Student: A lysine sits in a loop at the site we are examining, with a glutamate two residues along. The target is NAD kinase (nadK) from Syntrophomonas wolfei subsp. wolfei: MKIILVNNRFKENTEKKAQEIAGQLSALNVEVIIDNGLDEPYAGTVDFIMVLGGDGTMLRAARRYGQRAIPVLGVNMGTVGFLSNIEINELAEYLPLILREEYSLEARMMLEVAVFQQQSLLTRVFCLNELLLRSNSPRMLSFALEISGQKLEPYRGDGLIVSTTTGSTAYSLSAGGPIADPQLDAFIVTPVASHIINKRPLVVSPEREISLHLLEEREAIIGIDGQIKMDFGAENRVLIKRAPHPLLMVNLKAKPFFTSIDRSLQRQ

The starting binder is an antibody Fv: VH: QVQLVESGGGVVQPGRSLRLSCTASGFTFSQYGVHWVRQAPGKGLEWVAAISYEGSNKYYAESVKGRFTISRDNSKNILFLQMDSLRLEDTAVYYCAKDHLWFGRSSYGMDVWGQGTLVTFSS VL: DIQMTQSPSSVSASVGDRVTITCRASQGISSWLAWYQQKPGKAPKLLIYAARSLQSGVPSRFSGSGSGSDFTLTISSLQPEDFATYYCQQANSYPLTFGGGTKVEHK

Co-folded model of the target and the binder:
């Protein structure tokens, strides 16, 4: 059995703990690949991914590995988030179930984001929470949103968020979007500081294609999961679709989403 | 640099057929919707037809529906207008025009135009 | 079909004048309106799209305003090269439709 162990190099306690867990797994004849974010994603075949840390570490793991249909377990190391399933001090209890593959999987929709410069594909990335388009200056953006070729009235404001249902508790929520059940597949389109009163958040079928482009020359940024940033200008366009594969999240311990909402949000 | 050049206009008899061509250069033709727009002598602009960048969606003005067919060959960078059952009311300069937005299924305006090709009739 | 009504049909003006042309749609078209300039014997030239967005290379004396069904093209200080016919065009839905045109002539 081969496992990727994902941690955040910049969190001292996660690096030390990752080495301890790797040693425990090796003693059980489990081959361990440590991904601390410094190297390219491991390209070889693996059976399981274990994420040590908070939601941010899970987002990186999802971007790196989420399209490979590998089970991903979130292991909390302190601060309760939305994407961890078990606590670090419970790992020894659940290890036998992991090794016997005695767990369920919860599918979480991901976004496929293609960014163009004029005629050329500049990059294609996958994300778990959201794409953000925002102004990179004091001036408002004027931009067009298309949903499956249908133009909406132009947006004016600081930007726009296109999130998954998993991302509904992230930046989208702060911008006034709804909390969504992460078991649903949908896009949530949330304006950021819109100057147009009638621009409400939209919930959109995952079968739709979403595109964004500026209507005036302005300095803007595309943000992905709050962790990747790209310049965005009048020569660029973004296309957003449901990713080909969902993130397969491991469920070992019941974690009721609705009864935990207030605790999880208050810790943000 | 970015250029559209129409051809195939001429003198024709009513009820006959004519095929117009528009050759594109200086941009990636296959990424843009394209249009035919006509202008009768001394008259205003009349939109005639449009075709999506991949060629799957075609739209027509009511005045030409059923008689005109728009098509494109993205491998040769050519837009076509097949005009059947021509009428005297079809007398015009015919322009091809490129839509502003790449990969769009809807129009944002026509930012590049050809110089037009004249279609007229002999009795 | 969405009908586009332009007014006036013509304007006599002098260099330096402020010129205002209006366009009304028969139903709401949001902000999806384009303005074109056409000189005799020439193809139209896109000036403005999305009601107020200035096309690259178009002088800043041209501006567009409006939304819904009522739109305005303004030339703040007419120049000799601005004597031309101007067309509005809705880009909200197919079939696309043009206004009847406004000819701006030397007084």
């Amino acid at each position: 059995m081969k496992i990727i162990l994902v941690n955040n190099r910049f969190k001292e306690n996660t690096e030390k703990k990752a080495q301890e867990i790797a040693g425990q797994l090796s003693a059980l004849n489990v081959e361990v690949i440590i991904d601390n974010g410094l190297d390219e994603p491991y390209a070889g075949t693996v059976d399981f991914i274990m994420v040590l840390g908070g939601d941010g570490t899970m987002l990186r793991a999802a971007r790196r590995y989420g399209q490979r249909a590998i089970p991903v377990l979130g292991v909390n190391m302190g601060t309760v988030g939305f994407l961890s399933n078990i606590e670090i001090n419970e790992l020894a209890e659940y290890l036998p179930l992991i090794l016997r593959e005695e767990y369920s999987l919860e599918a979480r929709m991901m976004l496929e984001v293609a960014v163009f410069q004029q005629q050329s594909l500049l990059t294609r990335v996958f994300c778990l929470n959201e794409l953000l388009l925002r102004s990179n200056s004091p001036r408002m953006l004027s931009f067009a949103l298309e949903i499956s070729g249908q133009k909406l009235e132009p947006y004016r404001g600081d930007g726009l968020i296109v999130s998954t249902t998993t991302g509904s508790t992230a930046y989208s929520l702060s911008a006034g979007g709804p909390i969504a059940d992460p078991q649903l597949d949908a896009f949530i389109v949330t304006p950021v500081a819109s100057h147009i009163i009638n621009k409400r958040p939209l919930v959109v079928s995952p079968e739709r294609e979403i595109s964004l482009h500026l209507l005036e020359e302005r300095e803007a940024i595309i943000g992905i999961d709050g962790q990747i940033k790209m310049d965005f200008g009048a020569e660029n366009r973004v296309l957003i679709k449901r990713a080909p594969h969902p993130l397969l999240m491991v469920n070992l311990k019941a974690k009721p989403f609705f009864t935990s909402i207030d605790r999880s949000l208050q810790r943000q | 640099q970015v250029q559209l050049v129409e051809s195939g206009g001429g003198v024709v008899q009513p009820g006959r057929s004519l095929r117009l061509s528009c050759t594109a250069s200086g941009f990636t033709f296959s990424q843009y919707g394209v249009h035919w727009v006509r202008q009768a002598p001394g008259k205003g602009l009349e939109w005639v037809a449009a075709i999506s960048y991949e060629g799957s969606n075609k739209y027509y003005a009511e005045s030409v529906k059923g008689r005109f067919t728009i098509s494109r060959d993205n491998s040769k960078n050519i837009l076509f207008l097949q005009m059947d059952s021509l009428r005297l009311e079809d007398t015009a300069v015919y322009y091809c025009a490129k839509d502003h937005l790449w990969f769009g299924r809807s129009s944002y305006g026509m930012d590049v135009w050809g110089q037009g090709t004249l279609v007229t009739f002999s009795s | 079909d969405i009908q586009m009504t332009q007014s006036p049909s013509s304007v006599s003006a002098s260099v330096g004048d402020r010129v205002t042309i209006t366009c009304r749609a028969s139903q709401g078209i949001s902000s999806w309106l384009a303005w074109y300039q056409q000189k005799p014997g020439k193809a139209p030239k896109l000036l403005i799209y999305a009601a107020r967005s200035l096309q690259s290379g178009v002088p800043s004396r041209f501006s567009g305003s409006g939304s819904g069904s009522d739109f305005t093209l303004t030339i703040s200080s007419l120049q000799p090269e601005d004597f031309a016919t101007y067309y509005c065009q809705q880009a909200n839905s197919y079939p696309l439709t043009f206004g009847g045109g406004t000819k701006v002539e030397h007084k």

How should I read the results?

Tutor: Every structure and binding outcome here is a computational estimate, and none has been measured. Binder residues are marked heavy or light and numbered sequentially along each chain. The starting Fv, our first working design, has no reliably predicted position on the target.

Student: What is the expected outcome of heavy Q31N/S107N relative to that design?

Tutor: Likely comparable, and just as poor. The swaps shorten an amide side chain in CDR-H1 and replace a hydroxyl with an amide in CDR-H3. The Fv still has no settled position, so neither is kept.

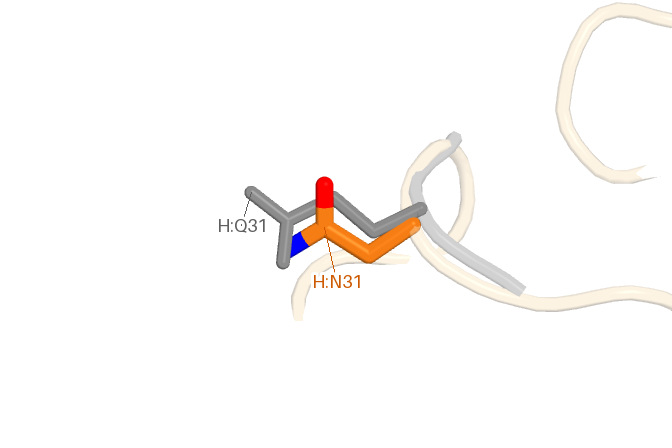
Heavy Q31N, with the old binder laid onto the new pose, the old side chain gray and the new one orange; target residues, blue in close-ups, are too distant to draw here. These views use one predicted model apiece and draw its polar contacts as dashes; only those that persist from model to model count as bonds in the text.

Student: Heavy Q31N/Y32H: keep or toss, binding-wise?

Tutor: Either, as predicted binding stays equally poor. Adding a change from phenol to imidazole in CDR-H1 yields no trustworthy contacts, so we stay with the start.

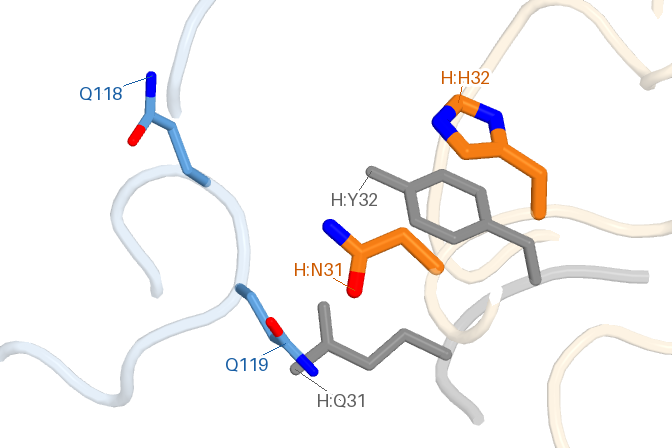
Heavy Q31N/Y32H with target Q118 and Q119.

Student: Does heavy Q31N/R105W strengthen or weaken the complex?

Tutor: It is predicted to do neither. CDR-H3 trades a positive charge for a large aromatic ring, yet the placement remains uncertain and the working design stands.

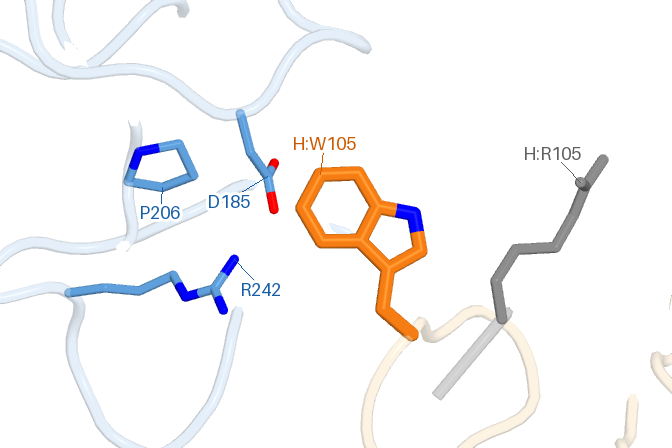
Heavy R105W, with the old binder laid onto the new pose, and target D185, P206 and R242.

Student: Does light S30R weaken binding?

Tutor: No, it is predicted to strengthen it, and the Fv now takes a defined position. In CDR-L1, light R30 hydrogen-bonds to the backbone of target K151, the lysine you mention, and rests against target E153. Arginine probably reaches a backbone oxygen that serine cannot, and its charge should suit the neighbouring glutamate. This lone swap earns the credit and enters the working design.

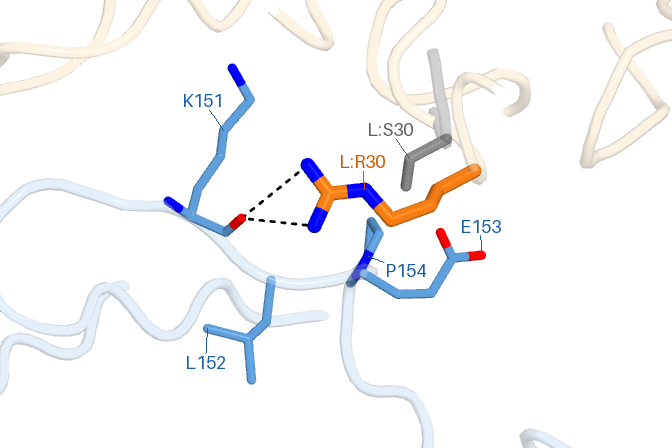
Light S30R with target K151, L152, E153 and P154.

Student: What should we expect from heavy Q31N with light R30S/S31T?

Tutor: Probably much diminished binding. In the working design, heavy Q31 hydrogen-bonds to the backbone of target Q119, while light S31 bonds to target E153 through both backbone and side chain and lies against target P154. After the swaps, no dependable pose remains. Losing light R30 is the likely cause, though the other changes may contribute. None is kept.

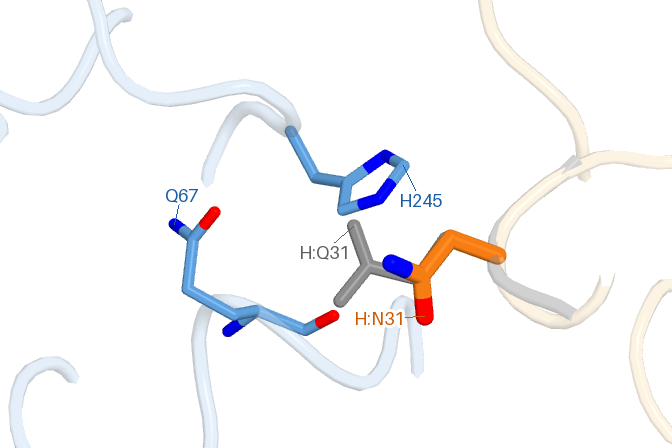
Heavy Q31N, with the old binder laid onto the new pose, and target Q67 and H245.

Student: Is binding gained or reduced with light S53T?

Tutor: Reduced, by prediction. Light S53, in CDR-L2, hydrogen-bonds to target E216. Threonine retains the hydroxyl, yet the pose becomes uncertain. Its extra methyl may crowd the spot or turn the hydroxyl away, so serine stays.

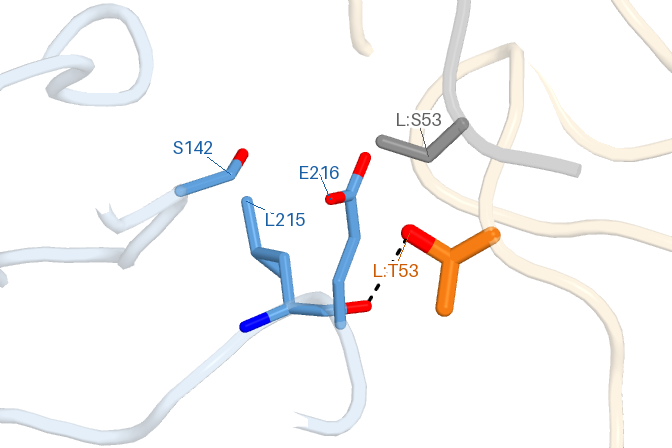
Light S53T with target S142, L215 and E216.

Student: How does heavy Q31N with light G28S/R30S compare with the working design?

Tutor: Binding is likely impaired, and severely. Light G28 has no lasting contact with the target, although serine there could restrict the loop's shape. The simpler inference is that removing light R30's hold on target K151 and E153 again leaves the Fv unsettled. We drop all three swaps.

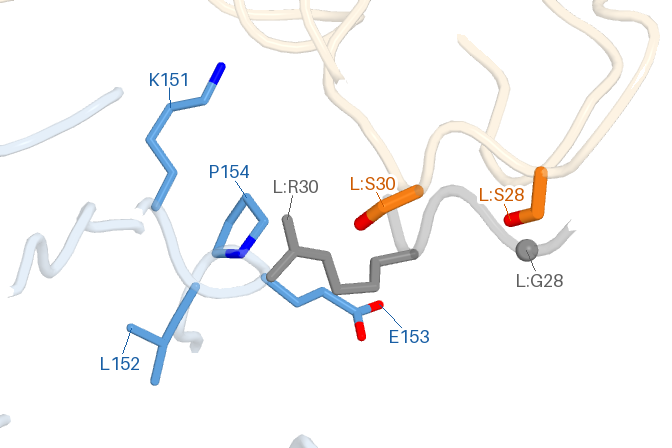
Light G28S/R30S with target K151, L152, E153 and P154.

Student: Heavy T28Y/Q31N with light R30S: keep or toss?

Tutor: Toss; predicted binding worsens sharply. Heavy T28 and Q31 both hydrogen-bond to target Q119 beforehand, and afterwards the Fv cannot be placed reliably. A bulky tyrosine might not fit where threonine does, but with light R30 also gone, this trial cannot tell us.

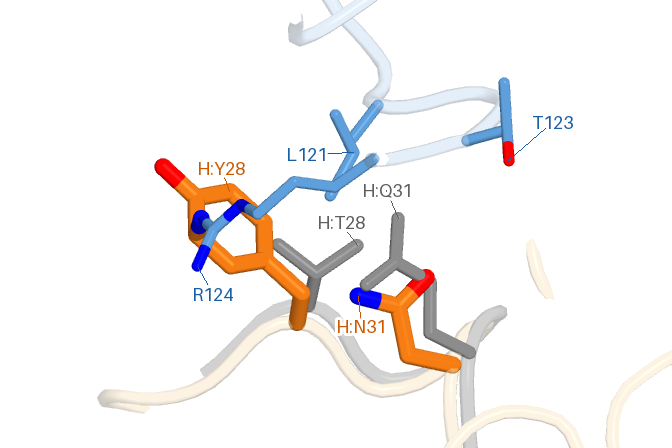
Heavy T28Y/Q31N, with the old binder laid onto the new pose, and target L121, T123 and R124.

Student: Does heavy Q31N/H100Q strengthen or weaken the complex?

Tutor: It strengthens the modelled complex, and both swaps are carried forward. The local contacts do not explain why. The shorter heavy N31 loses the backbone bond to target Q119 and only grazes that residue, while heavy position 100, in CDR-H3, makes no steady contact as histidine or glutamine.

Elsewhere, light R52 gains a salt bridge to target E216, and heavy S106 loses its bond to the backbone of target G149. That suggests a small shift across the interface, which cannot be assigned to either swap alone.

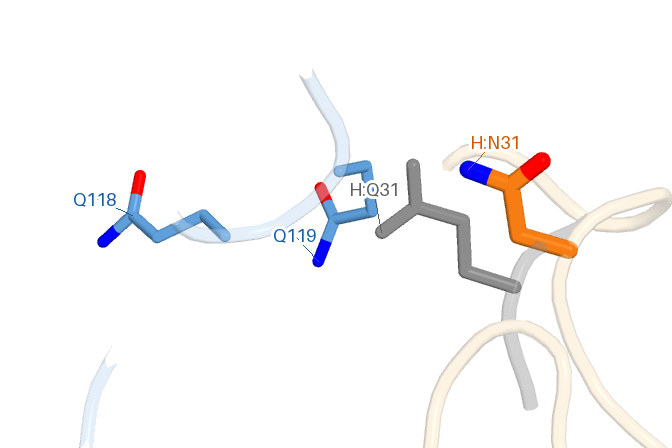
Heavy Q31N with target Q118 and Q119.

Student: Does heavy Q100H/R105K with light R30S weaken binding?

Tutor: Yes, the predicted loss is large. Beforehand, heavy R105 leans on target G149, and light R30 touches target L152 and E153 besides bonding to the K151 backbone. Lysine preserves the charge at heavy 105, but the variant has no credible pose. It also undoes two retained swaps, so we cannot single out the lysine. The working design is unchanged.

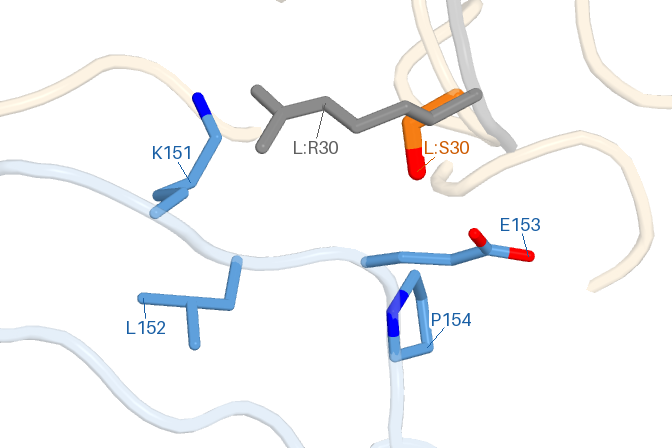
Light R30S with target K151, L152, E153 and P154.

Student: What is the expected outcome of heavy T28K/Q100H with light R30S?

Tutor: Probably far weaker binding, so these are discarded. Neither heavy T28 nor heavy Q100 steadily touches the target in the working design, leaving light R30 as the only direct contact changed. The pose becomes unreliable, as in every trial that restores serine there. That points to the arginine, though its removal always comes with other swaps.

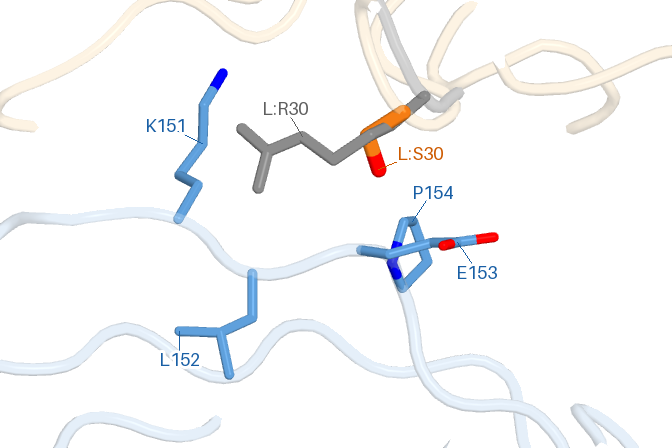
Light R30S shown beside target K151, L152, E153 and P154.

Student: Is binding gained or reduced with heavy L101I/G104S?

Tutor: Gained, in the prediction, and both CDR-H3 swaps join the working design. Heavy L101 lies against target H213 and R237, whereas isoleucine keeps only H213. Heavy G104 merely brushes target R237, whereas serine offers a hydroxyl that hydrogen-bonds to target E146.

Heavy S106 also regains its bond to the backbone of target G149. In exchange, heavy F103 loses a backbone bond to target R237, and heavy R105 comes away from G149. The new bond to E146 is a plausible source of the gain, but neither swap is tested alone.

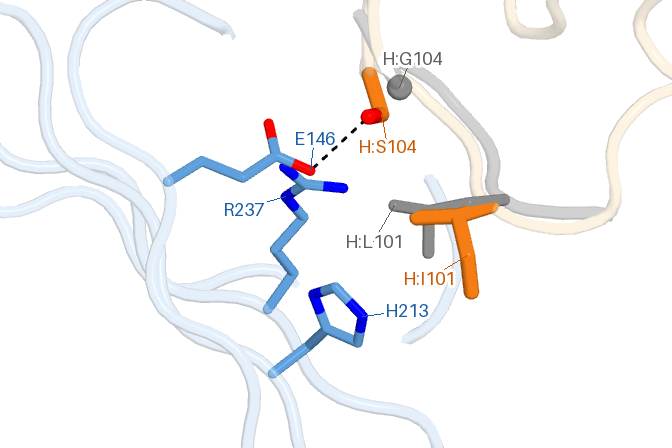
Heavy L101I/G104S with target E146, H213 and R237.

Student: How does heavy S107Q with light W32R/S53M fare against the working design?

Tutor: Binding is likely much impaired. Light W32 spreads over target K151, L152 and P154 and hydrogen-bonds to the L152 backbone. The backbone of heavy S107 bonds to target K151, and light S53 now bonds to the backbone of target L215. With the swaps, no convincing pose survives. Arginine replaces a broad ring with positive charge near a lysine, methionine lacks serine's hydroxyl, and glutamine adds bulk. Any of these could hurt, and none is kept.

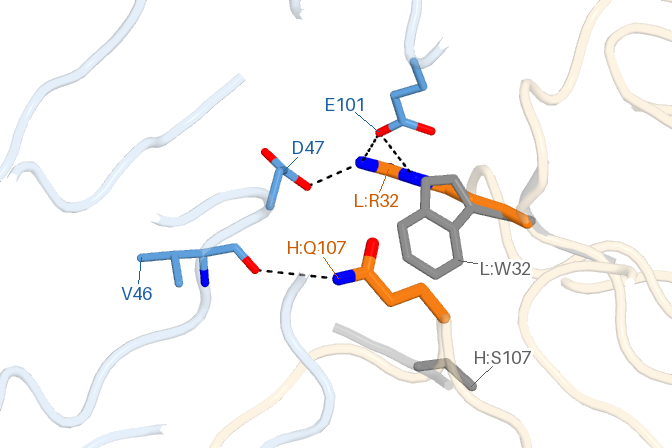
Light W32R and heavy S107Q, with the old binder laid onto the new pose, and target V46, D47 and E101.

Student: Heavy F103D/S104N: keep or toss?

Tutor: Toss; computed binding is far worse. Heavy F103 sits against target F116 and heavy S104 bonds to target E146, but the variant cannot be positioned with confidence. Aspartate replaces an aromatic partner with a charge that is costly to bury, and asparagine may be too large to reproduce serine's bond. Their effects cannot be separated here.

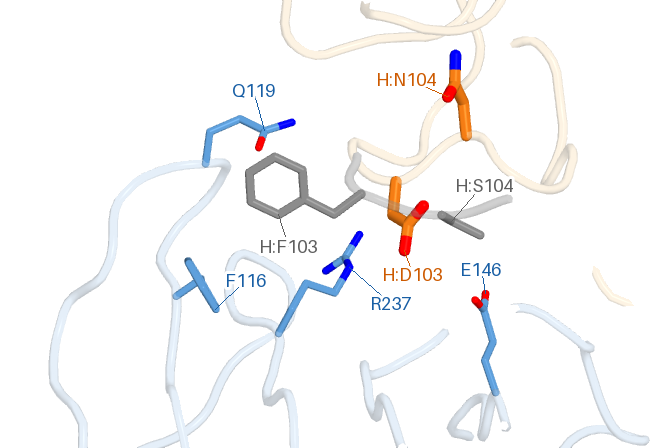
Heavy F103D/S104N with target F116, Q119, E146 and R237.

Student: Which design comes out best overall?

Tutor: The one carrying heavy Q31N/H100Q/L101I/G104S and light S30R. It is predicted to bind far better than the start, though confidence in its interface is only moderate.

Its sequence is: VH: QVQLVESGGGVVQPGRSLRLSCTASGFTFSNYGVHWVRQAPGKGLEWVAAISYEGSNKYYAESVKGRFTISRDNSKNILFLQMDSLRLEDTAVYYCAKDQIWFSRSSYGMDVWGQGTLVTFSS VL: DIQMTQSPSSVSASVGDRVTITCRASQGIRSWLAWYQQKPGKAPKLLIYAARSLQSGVPSRFSGSGSGSDFTLTISSLQPEDFATYYCQQANSYPLTFGGGTKVEHK

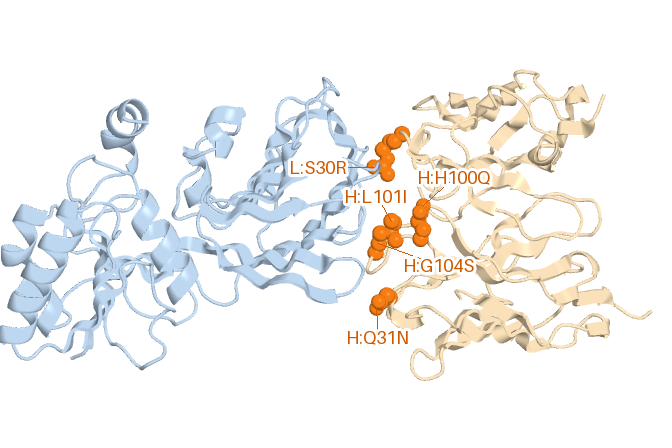
The whole final complex, with the target pale blue, the binder pale orange and the side chains that differ from the start as orange spheres.

Student: So what does this target want from a binder?

Tutor: The predictions favor a grip on the target loop from K151 to P154. The clearest evidence is for a long hydrogen-bond donor, arginine, at light 30. Beside it, small polar light S31 meets target E153 and aromatic light W32 covers the loop, while the backbones of heavy S107 and light A91 bond to target K151.

On the target's strands, they favor CDR-H3 aromatics and hydroxyls. Heavy W102 and F103 lie against target F116, heavy I101 and Y108 against target H213, and heavy S104 and Y108 bond to target E146. Heavy W102 and Y108 are never varied, so their roles rest on modelled contacts alone. Heavy N31 and Q100 are favored as a pair, for unclear reasons.

The predictions argue against serine at light 30 and against enlarging light S53, even to threonine. More tentatively, since the evidence comes from combined swaps, they disfavor charged residues in place of light W32 or heavy F103.